Scientist: The target is a nucleotide-binding universal stress protein of the UspA family from Sodalis, possibly just one domain. Where does our nanobody sit?

Target: MAAIKQVLIAYDDSDCAKQALGFACEFVRRFDARLHIVSVCQLPQFGSGTATEMIIENARGIYGKFFDGLKDNPAYRDMDLVKQMEIGNPAEMILHYAESHKIDHIIVGHRGFSNIERWLMGSVARQIIDNAGCPVTVIRESSYSAQ

Starting nanobody: QVQLQESGGGLVMTGGSLRLSCAVSGRISSIYFVAWFRQAPGKEREFVSGMPWRRNFTYSADSVKDRFTISRDKTKNTVYLQMNSLKPEDTAVYYCAATNSSDPYGRYVPSSLDYWGQGTQVTVSS

Here is the predicted structure of the unmutated complex.
């Protein structure tokens, strides 16, 4: 039976990801685990140096403000948190991070920011489920609606 | 070090198919990403298709994504490029390349890849 000590939530500031973060916080408290909040700045398939750099800097601003806001929220103050922005393809970088940091449980939202296809499951979540080396929990909106 | 050796190039008619192979040897465990690039006469070397060595995420240039498929066989340490519906504008020298870096930014830029093969010629005739 594997111990749960290193938990990753893939976070993209979508409504589903915010609900998944609420679940992840409850989850890690029960296991006394470290929570890795990992966001990915998605790059164009072929980026130029200047355009790519601007996209990365904008993402640092957005996620930096979110990460800093967590410090001010009492719900997160006593938690063992790691906050990280990665750069690249979301599913690839989440899975790479998970392997590198020996993540033993991944939490993802059912849908993400790029939910244009309106599938039952977002493409990032599907790719993570298909390729993860550890258990994956998928949070649907109806399970943890904004209550 | 890592060595890459391409094969499978040749002359093919428009609409035809061709499968390129790239034998990978040396310190294979250090490789993160493998890719195919091509260089037509008078043009810069350009990205064609690539993938992480250990995972089945694939990335392809828009001009080929409907027609070319990268894959690899980890037991044979070989990277493949399946090229279908070939056009005269696909005529180029095709290079196999690899990098140890997980940096997603530079993997599409020739100067940022660590290892290169010698190339194999693909010629598509009418």
């Amino acid at each position: 039976m594997a111990a749960i000590k290193q938990v990753l939530i893939a976070y993209d500031d979508s409504d589903c990801a915010k609900q998944a973060l609420g679940f992840a916080c409850e989850f890690v408290r029960r296991f006394d685990a470290r929570l890795h909040i990992v966001s990915v700045c998605q790059l164009p398939q072929f980026g130029s140096g200047t355009a790519t750099e601007m996209i990365i800097e904008n993402a640092r601003g957005i996620y930096g403000k979110f990460f800093d806001g967590l410090k001010d929220n009492p719900a997160y103050r006593d938690m063992d948190l790691v906050k990280q922005m990665e750069i690249g393809n979301p599913a690839e970088m989440i899975l790479h991070y998970a392997e590198s940091h020996k993540i033993d449980h991944i939490i993802v939202g059912h849908r993400g920011f790029s939910n244009i296809e309106r599938w039952l499951m977002g493409s990032v979540a599907r790719q993570i489920i298909d390729n993860a080396g550890c258990p994956v929990t998928v949070i649907r909106e109806s399970s943890y609606s904004a209550q | 070090q890592v060595q890459l050796q391409e094969s499978g190039g040749g002359l093919v008619m428009t609409g035809g198919s061709l499968r390129l192979s790239c034998a990978v040897s040396g310190r294979i465990s250090s490789i993160y990403f493998v890719a195919w690039f091509r260089q037509a006469p008078g043009k810069e070397r350009e990205f064609v298709s690539g993938m992480p060595w250990r995972r089945n995420f694939t990335y392809s240039a828009d001009s080929v994504k409907d027609r070319f498929t990268i894959s690899r066989d980890k037991t044979k340490n070989t990277v493949y490029l399946q090229m279908n519906s070939l056009k005269p504008e696909d005529t180029a020298v095709y290079y196999c390349a690899a990098t140890n870096s997980s940096d997603p930014y530079g993997r599409y830029v020739p100067s940022s890849l660590d290892y290169w093969g010698q190339g194999t010629q693909v010629t598509v005739s009418s």

Colleague: On a helical face bearing the target's Glu92, Leu95, His96 and Glu99, and on nearby loops including Gln45 and Phe46. Numbering runs sequentially along each chain, not by an antibody scheme. Every structure and binding effect here is computed, not observed.

Scientist: The first trial changes the binder by Arg54→Lys/Tyr108→Leu. Arg54, in CDR2, has no steady contact; Tyr108, in CDR3, rests against the target's Gln45 and Phe46. Keep it or drop it?

Colleague: Keep it; predicted binding improves, making this the current lead. Lys54 grazes the target's Glu99, while Leu108 retains only Phe46. A positive charge near that acid may help, but neither replacement is tested alone.

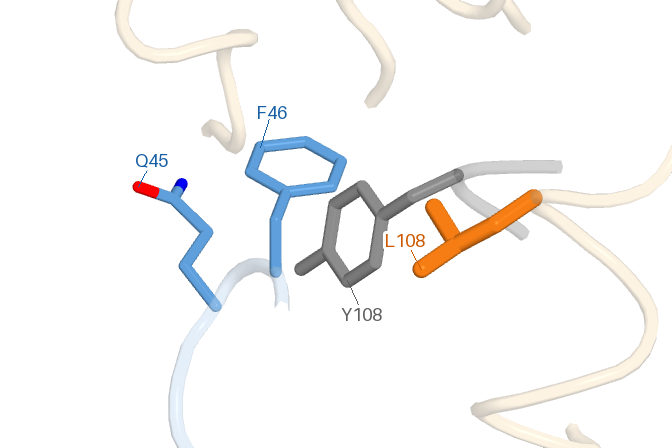
Tyr108→Leu beside the target's Gln45 and Phe46, with the old side chain gray, the new one orange and target residues blue. Here and below, any dashes link polar atoms that lie close in one sampled model; only those that persist from model to model count as bonds in the text.

Scientist: Next, Arg55→Tyr/Phe57→Lys in CDR2. Arg55 touches the target's Leu95 and salt-bridges Glu99; Phe57 covers Ala91, Glu92, Leu95 and Gln127. Does binding drop?

Colleague: Yes, predicted binding drops sharply, with no reliable pose. Losing the salt bridge while putting a charge on a partly nonpolar patch could explain it.

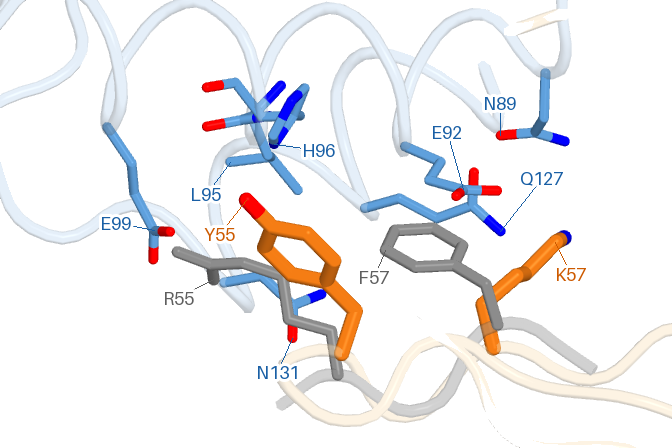
Phe57→Lys/Arg55→Tyr, overlaid on the earlier pose, near the target's Glu92, Leu95 and Glu99.

Scientist: Does Arg55→Trp/Leu108→Tyr enhance binding? Arg55 has its Leu95 and Glu99 contacts, and Leu108 touches the target's Phe46.

Colleague: Yes, it enhances predicted binding and becomes the current lead. Trp55 spreads over the target's Glu92, Leu95, His96 and Asn131, and Tyr108 regains Gln45. The broad indole plausibly repays the lost salt bridge, though the restored tyrosine may contribute.

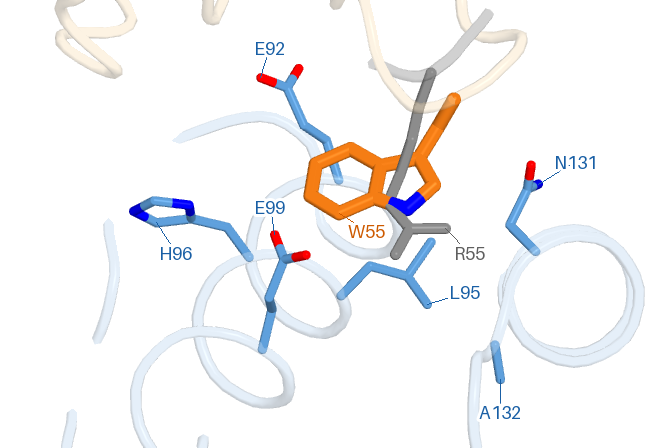
Arg55→Trp among the target's Glu92, Leu95, His96 and Asn131.

Scientist: In CDR3, Arg107 salt-bridges the target's Glu92, and Tyr108 lies on Gln45 and Phe46. Does Arg107→Gly/Tyr108→Trp weaken the interaction?

Colleague: Yes, the modelled interaction weakens greatly, and no trustworthy arrangement emerges. Glycine removes the charge pairing and may loosen the loop; tryptophan might also crowd its site.

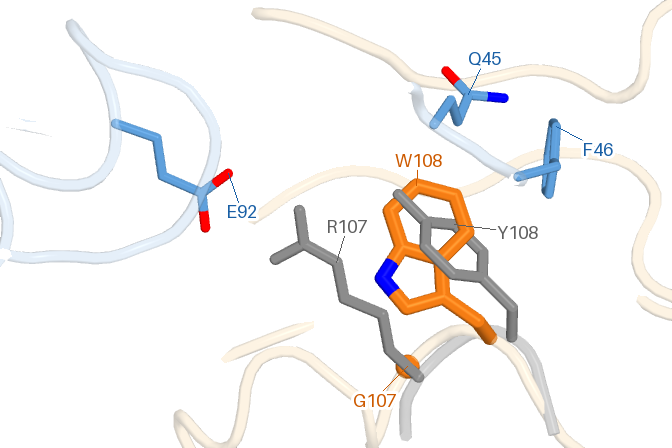
Tyr108→Trp/Arg107→Gly, superimposed on the earlier pose, by the target's Gln45, Phe46 and Glu92.

Scientist: Would you keep Tyr32→Phe/Pro52→Val/Tyr105→Phe? Tyr32, in CDR1, hydrogen-bonds to the target's Glu92 and touches His96. Pro52 meets Glu92, and Tyr105 contacts Leu43 and Thr52.

Colleague: Drop it; predicted binding suffers. Phe32 only brushes Glu92, Val52 still meets it, and Phe105 shifts to the target's Ile87. The missing hydroxyls are plausible culprits, especially the one that bonded to Glu92.

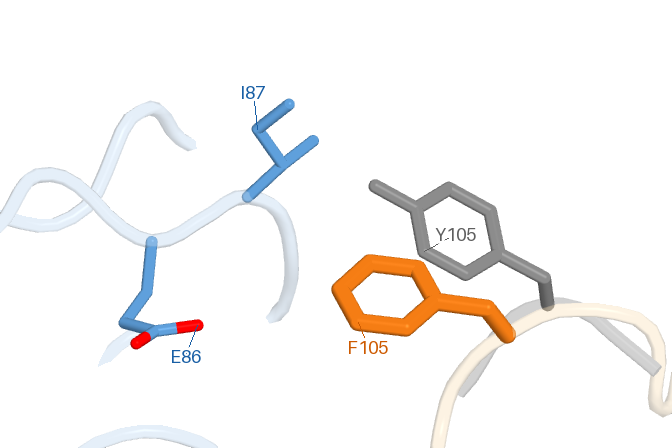
Tyr105→Phe near the target's Glu86 and Ile87, with the old binder overlaid on the new pose.

Scientist: Judge Pro52→His/Phe57→Met. Both original residues touch the target's Glu92, and Phe57 also covers Ala91, Leu95 and Gln127. Does binding fall?

Colleague: Yes, steeply in the prediction, leaving the placement uncertain. Histidine may be too bulky for proline's spot, and flexible methionine may fit less snugly than the ring.

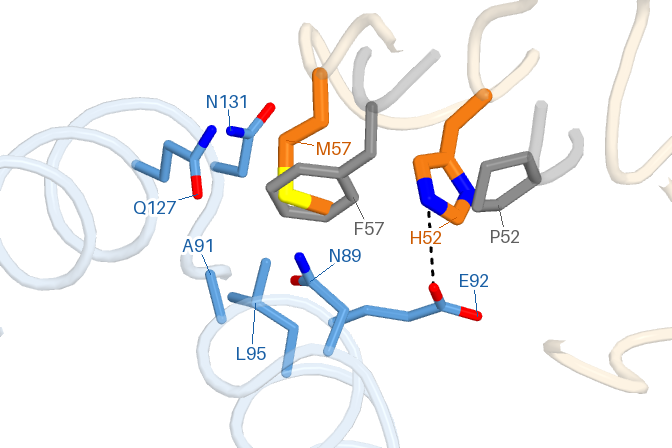
Phe57→Met/Pro52→His near the target's Ala91, Glu92 and Leu95.

Scientist: Does Phe57→Tyr/Tyr59→Ala improve binding? Phe57 sits on that same patch; Tyr59 touches the target's Gln45 and Asn89 and hydrogen-bonds to Glu92.

Colleague: No, expected binding is greatly reduced, without a dependable pose. Alanine can supply neither Tyr59's reach nor its hydrogen bond, and a hydroxyl at 57 may be awkward to bury.

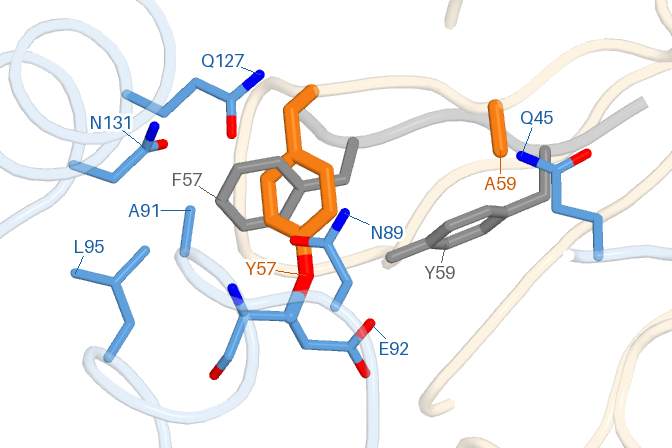
Phe57→Tyr/Tyr59→Ala by the target's Gln45, Asn89 and Glu92.

Scientist: Does Phe57→Thr/Tyr105→His/Tyr108→Phe loosen the interaction? The old residues cover the target's Ala91 patch, Leu43 and Thr52, and Gln45 and Phe46, respectively.

Colleague: Yes, the predicted interaction is far weaker, and the binder has no convincing position. Every side chain shrinks, so lost packing is a reasonable guess.

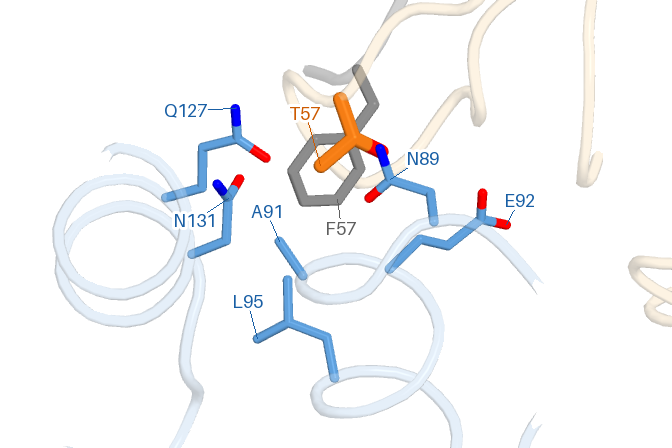
Phe57→Thr near the target's Ala91, Glu92, Leu95 and Gln127.

Scientist: Keep or drop Lys54→Arg/Ser102→Tyr/Tyr108→Phe? In the current lead, Lys54 salt-bridges the target's Glu99, Ser102 in CDR3 hydrogen-bonds to His96, and Tyr108 touches Gln45 and Phe46.

Colleague: Drop it; computed binding worsens. Arg54 keeps the bridge, Tyr102 lies against the target's Met93 and His96 without the hydrogen bond, and Phe108 loses Phe46. The binder's Tyr32 also loses its Glu92 bond and His96 contact, and Pro52 leaves Glu92, suggesting that the larger ring at 102 displaces its neighbours.

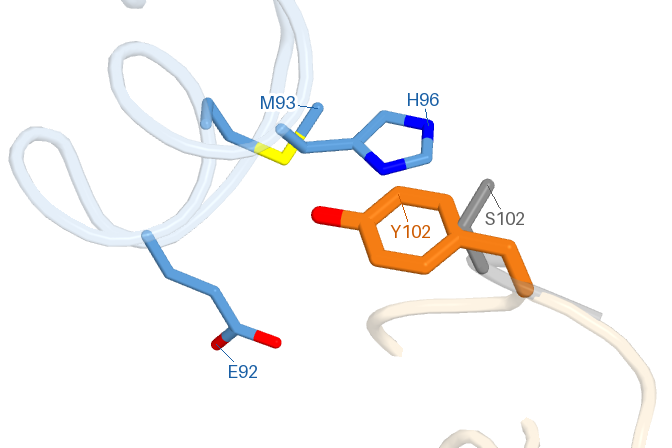
Ser102→Tyr beside the target's Glu92, Met93 and His96.

Scientist: With Ser102 bonded to the target's His96 and Tyr105 against Leu43 and Thr52, does Ser102→Ile/Tyr105→Arg lower binding?

Colleague: No, predicted binding holds about steady, so the current lead stays. Ile102 touches His96 without bonding. Arg105 keeps tyrosine's partners, adds the target's Ile56 and salt-bridges Glu53, while the binder's Trp55 loses Glu92. Gains and losses may cancel.

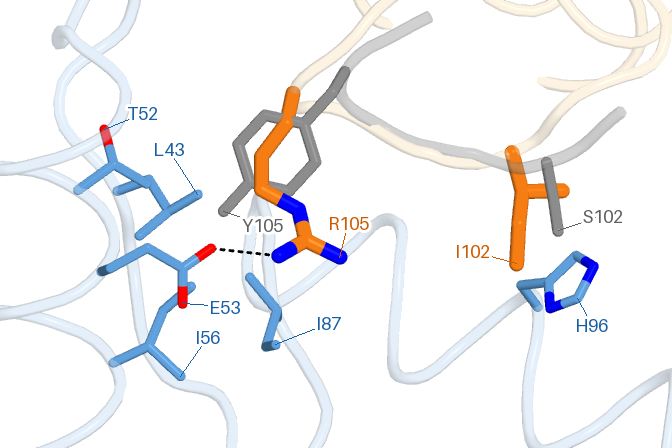
Tyr105→Arg/Ser102→Ile with the target's Leu43, Thr52, Glu53, Ile56 and His96.

Scientist: Does Tyr32→Ser/Phe57→Asp/Tyr108→Leu strengthen binding? Tyr32 and Phe57 both engage the target's Glu92, and Tyr108 meets Gln45 and Phe46.

Colleague: No, modelled binding is much reduced, with no credible docking. Aspartate would put a negative charge beside Glu92, and serine is probably too short to bond with it. Leu108 was tolerated earlier, making it less suspect.

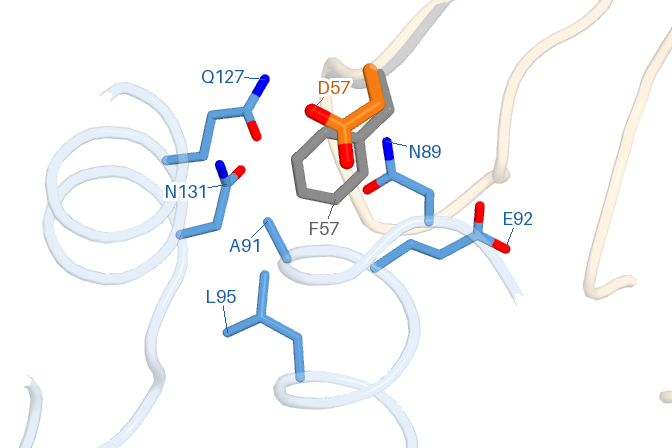
Phe57→Asp, placed on the earlier pose, near the target's Ala91, Glu92 and Leu95.

Scientist: Does Lys54→Arg/Phe57→Ile/Asn100→Arg weaken the interaction? Lys54 pairs with the target's Glu99; Phe57 covers Ala91, Glu92, Leu95 and Gln127; Asn100, in CDR3, has no steady partner.

Colleague: No, the predicted interaction tightens, and this becomes the current lead. Arg54 keeps the salt bridge, Ile57 retains all but Leu95, and the binder's Trp55 gains a hydrogen bond to Glu99. Compact, nonpolar isoleucine may let the loop settle. Arg100 makes no steady contact, and the credit can't be divided.

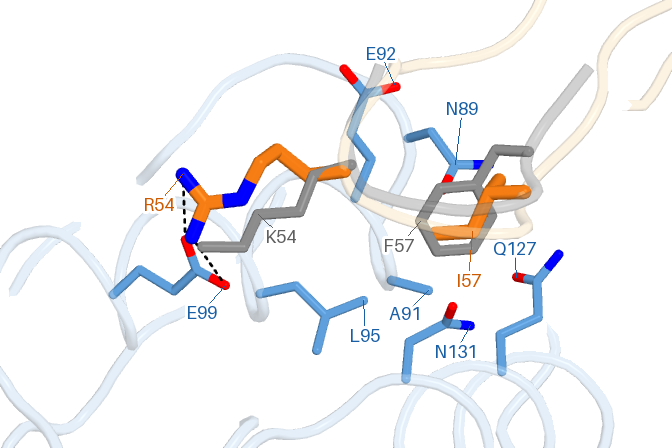
Phe57→Ile/Lys54→Arg by the target's Ala91, Glu92, Glu99 and Gln127.

Scientist: Would you keep Trp55→Leu/Ile57→Thr? Trp55 spans the target's Glu92, Leu95, His96, Glu99 and Asn131; Ile57 touches Ala91, Glu92 and Gln127.

Colleague: Drop it; expected binding suffers badly, and the pose becomes unreliable. Leucine lacks the indole's breadth and hydrogen-bond donor, while threonine is branched like isoleucine but smaller and more polar. Either could matter.

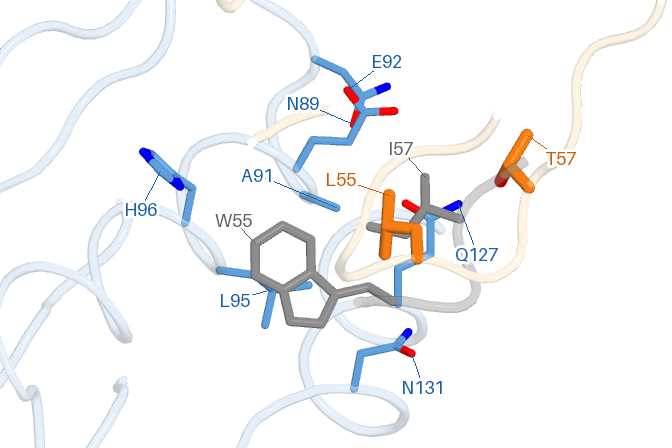
Trp55→Leu/Ile57→Thr near the target's Ala91, Glu92, Leu95 and His96.

Scientist: Judge Tyr32→Asp/Tyr59→Phe/Tyr105→Asn. Tyr32 and Tyr59 hydrogen-bond to the target's Glu92, and Tyr105 leans on Leu43 and Thr52. Does binding decline?

Colleague: Yes, predicted binding plunges, with no well-defined complex. Those hydroxyl donors vanish and another acid approaches Glu92, probably a costly combination. Asparagine also offers less packing surface.

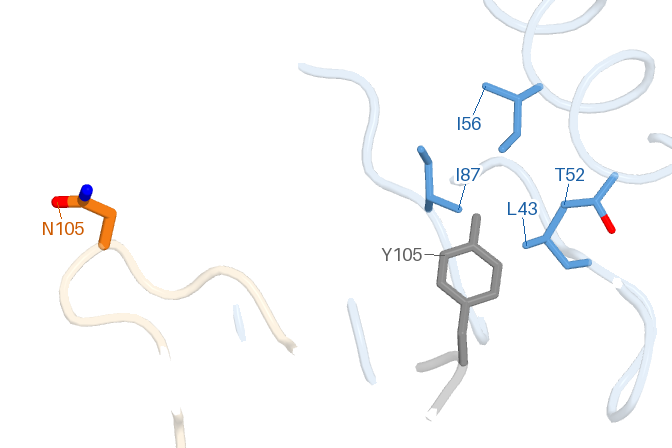
Tyr105→Asn, overlaid on the earlier pose, near the target's Leu43 and Thr52.

Scientist: Trp53 in CDR2 and Asp103 in CDR3 have no lasting target contacts. Does Trp53→Leu/Asp103→Leu enhance binding?

Colleague: No, computed binding is essentially unaltered, and we retain the current lead. Neither leucine engages the target. The binder's Pro52 loses Glu92, Trp55 its Glu99 bond, and Tyr105 its Thr52 contact; the contacts don't explain why that costs so little.

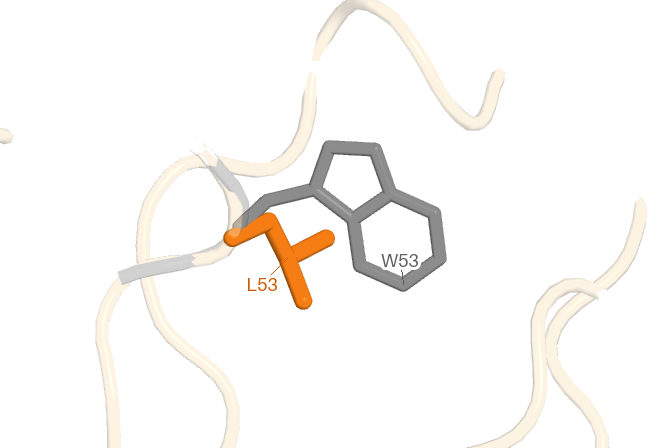
Trp53→Leu, with no target residue close enough to be drawn.

Scientist: Does Trp55→Phe/Ile57→Phe/Val109→Tyr weaken the interaction? Trp55 lies along the target's helix, bonded to Glu99; Ile57 meets Ala91, Glu92 and Gln127; Val109, in CDR3, has no steady contact.

Colleague: Yes, it weakens in the prediction. Phe55 loses the Glu92 contact and the Glu99 bond, which apparently outweighs Phe57 regaining Leu95 and the binder's Tyr59 packing against Glu92. Tyr109 finds no steady partner.

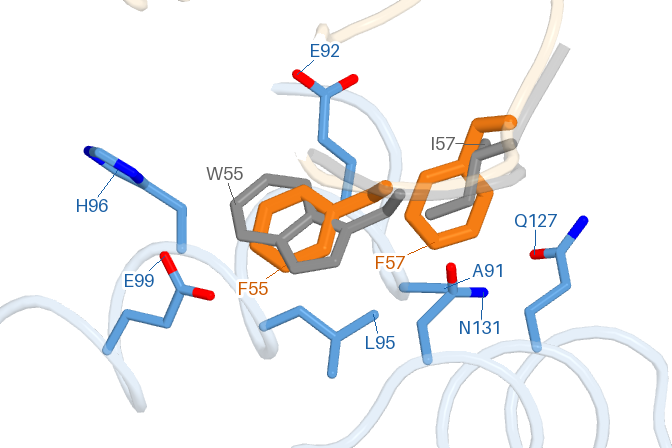
Trp55→Phe/Ile57→Phe among the target's Glu92, Leu95, His96 and Glu99.

Scientist: Which design comes out best overall?

Colleague: The one carrying Arg55→Trp/Phe57→Ile/Asn100→Arg relative to the start. Its predicted binding is far better, with moderate confidence in the interface.

Final nanobody: QVQLQESGGGLVMTGGSLRLSCAVSGRISSIYFVAWFRQAPGKEREFVSGMPWRWNITYSADSVKDRFTISRDKTKNTVYLQMNSLKPEDTAVYYCAATRSSDPYGRYVPSSLDYWGQGTQVTVSS

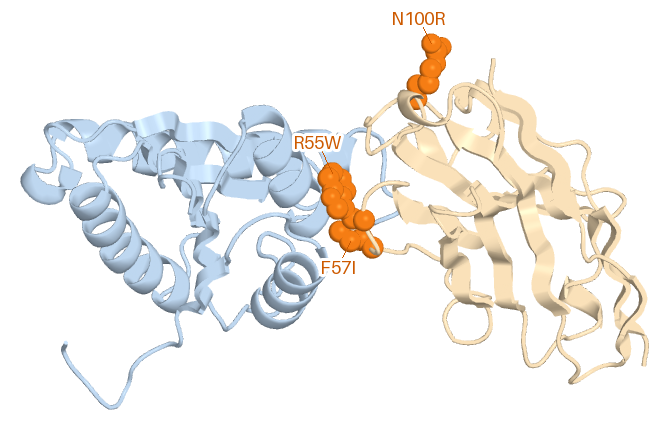
The whole final complex, with the target pale blue, the binder pale orange and side chains that differ from the start as orange spheres.

Scientist: So what does this target want from a binder?

Colleague: The predictions favor surrounding the target's Glu92 with hydrogen-bond donors and positive charge, from the binder's Tyr32, Tyr59 and Arg107, with Pro52 packed alongside. They favor lysine or arginine at 54 facing Glu99, tryptophan at 55 across Leu95 and His96, and isoleucine or phenylalanine at 57 over Ala91. Tyr108 and framework Phe47 cover the target's Phe46, while tyrosine or arginine at 105 reaches Leu43 and Thr52.

They disfavor acids near Glu92, removing the hydroxyls at 32 and 59, polar or charged residues at 57, and trading Trp55 for leucine or phenylalanine. Because every trial combines replacements, these single-position preferences remain inferences.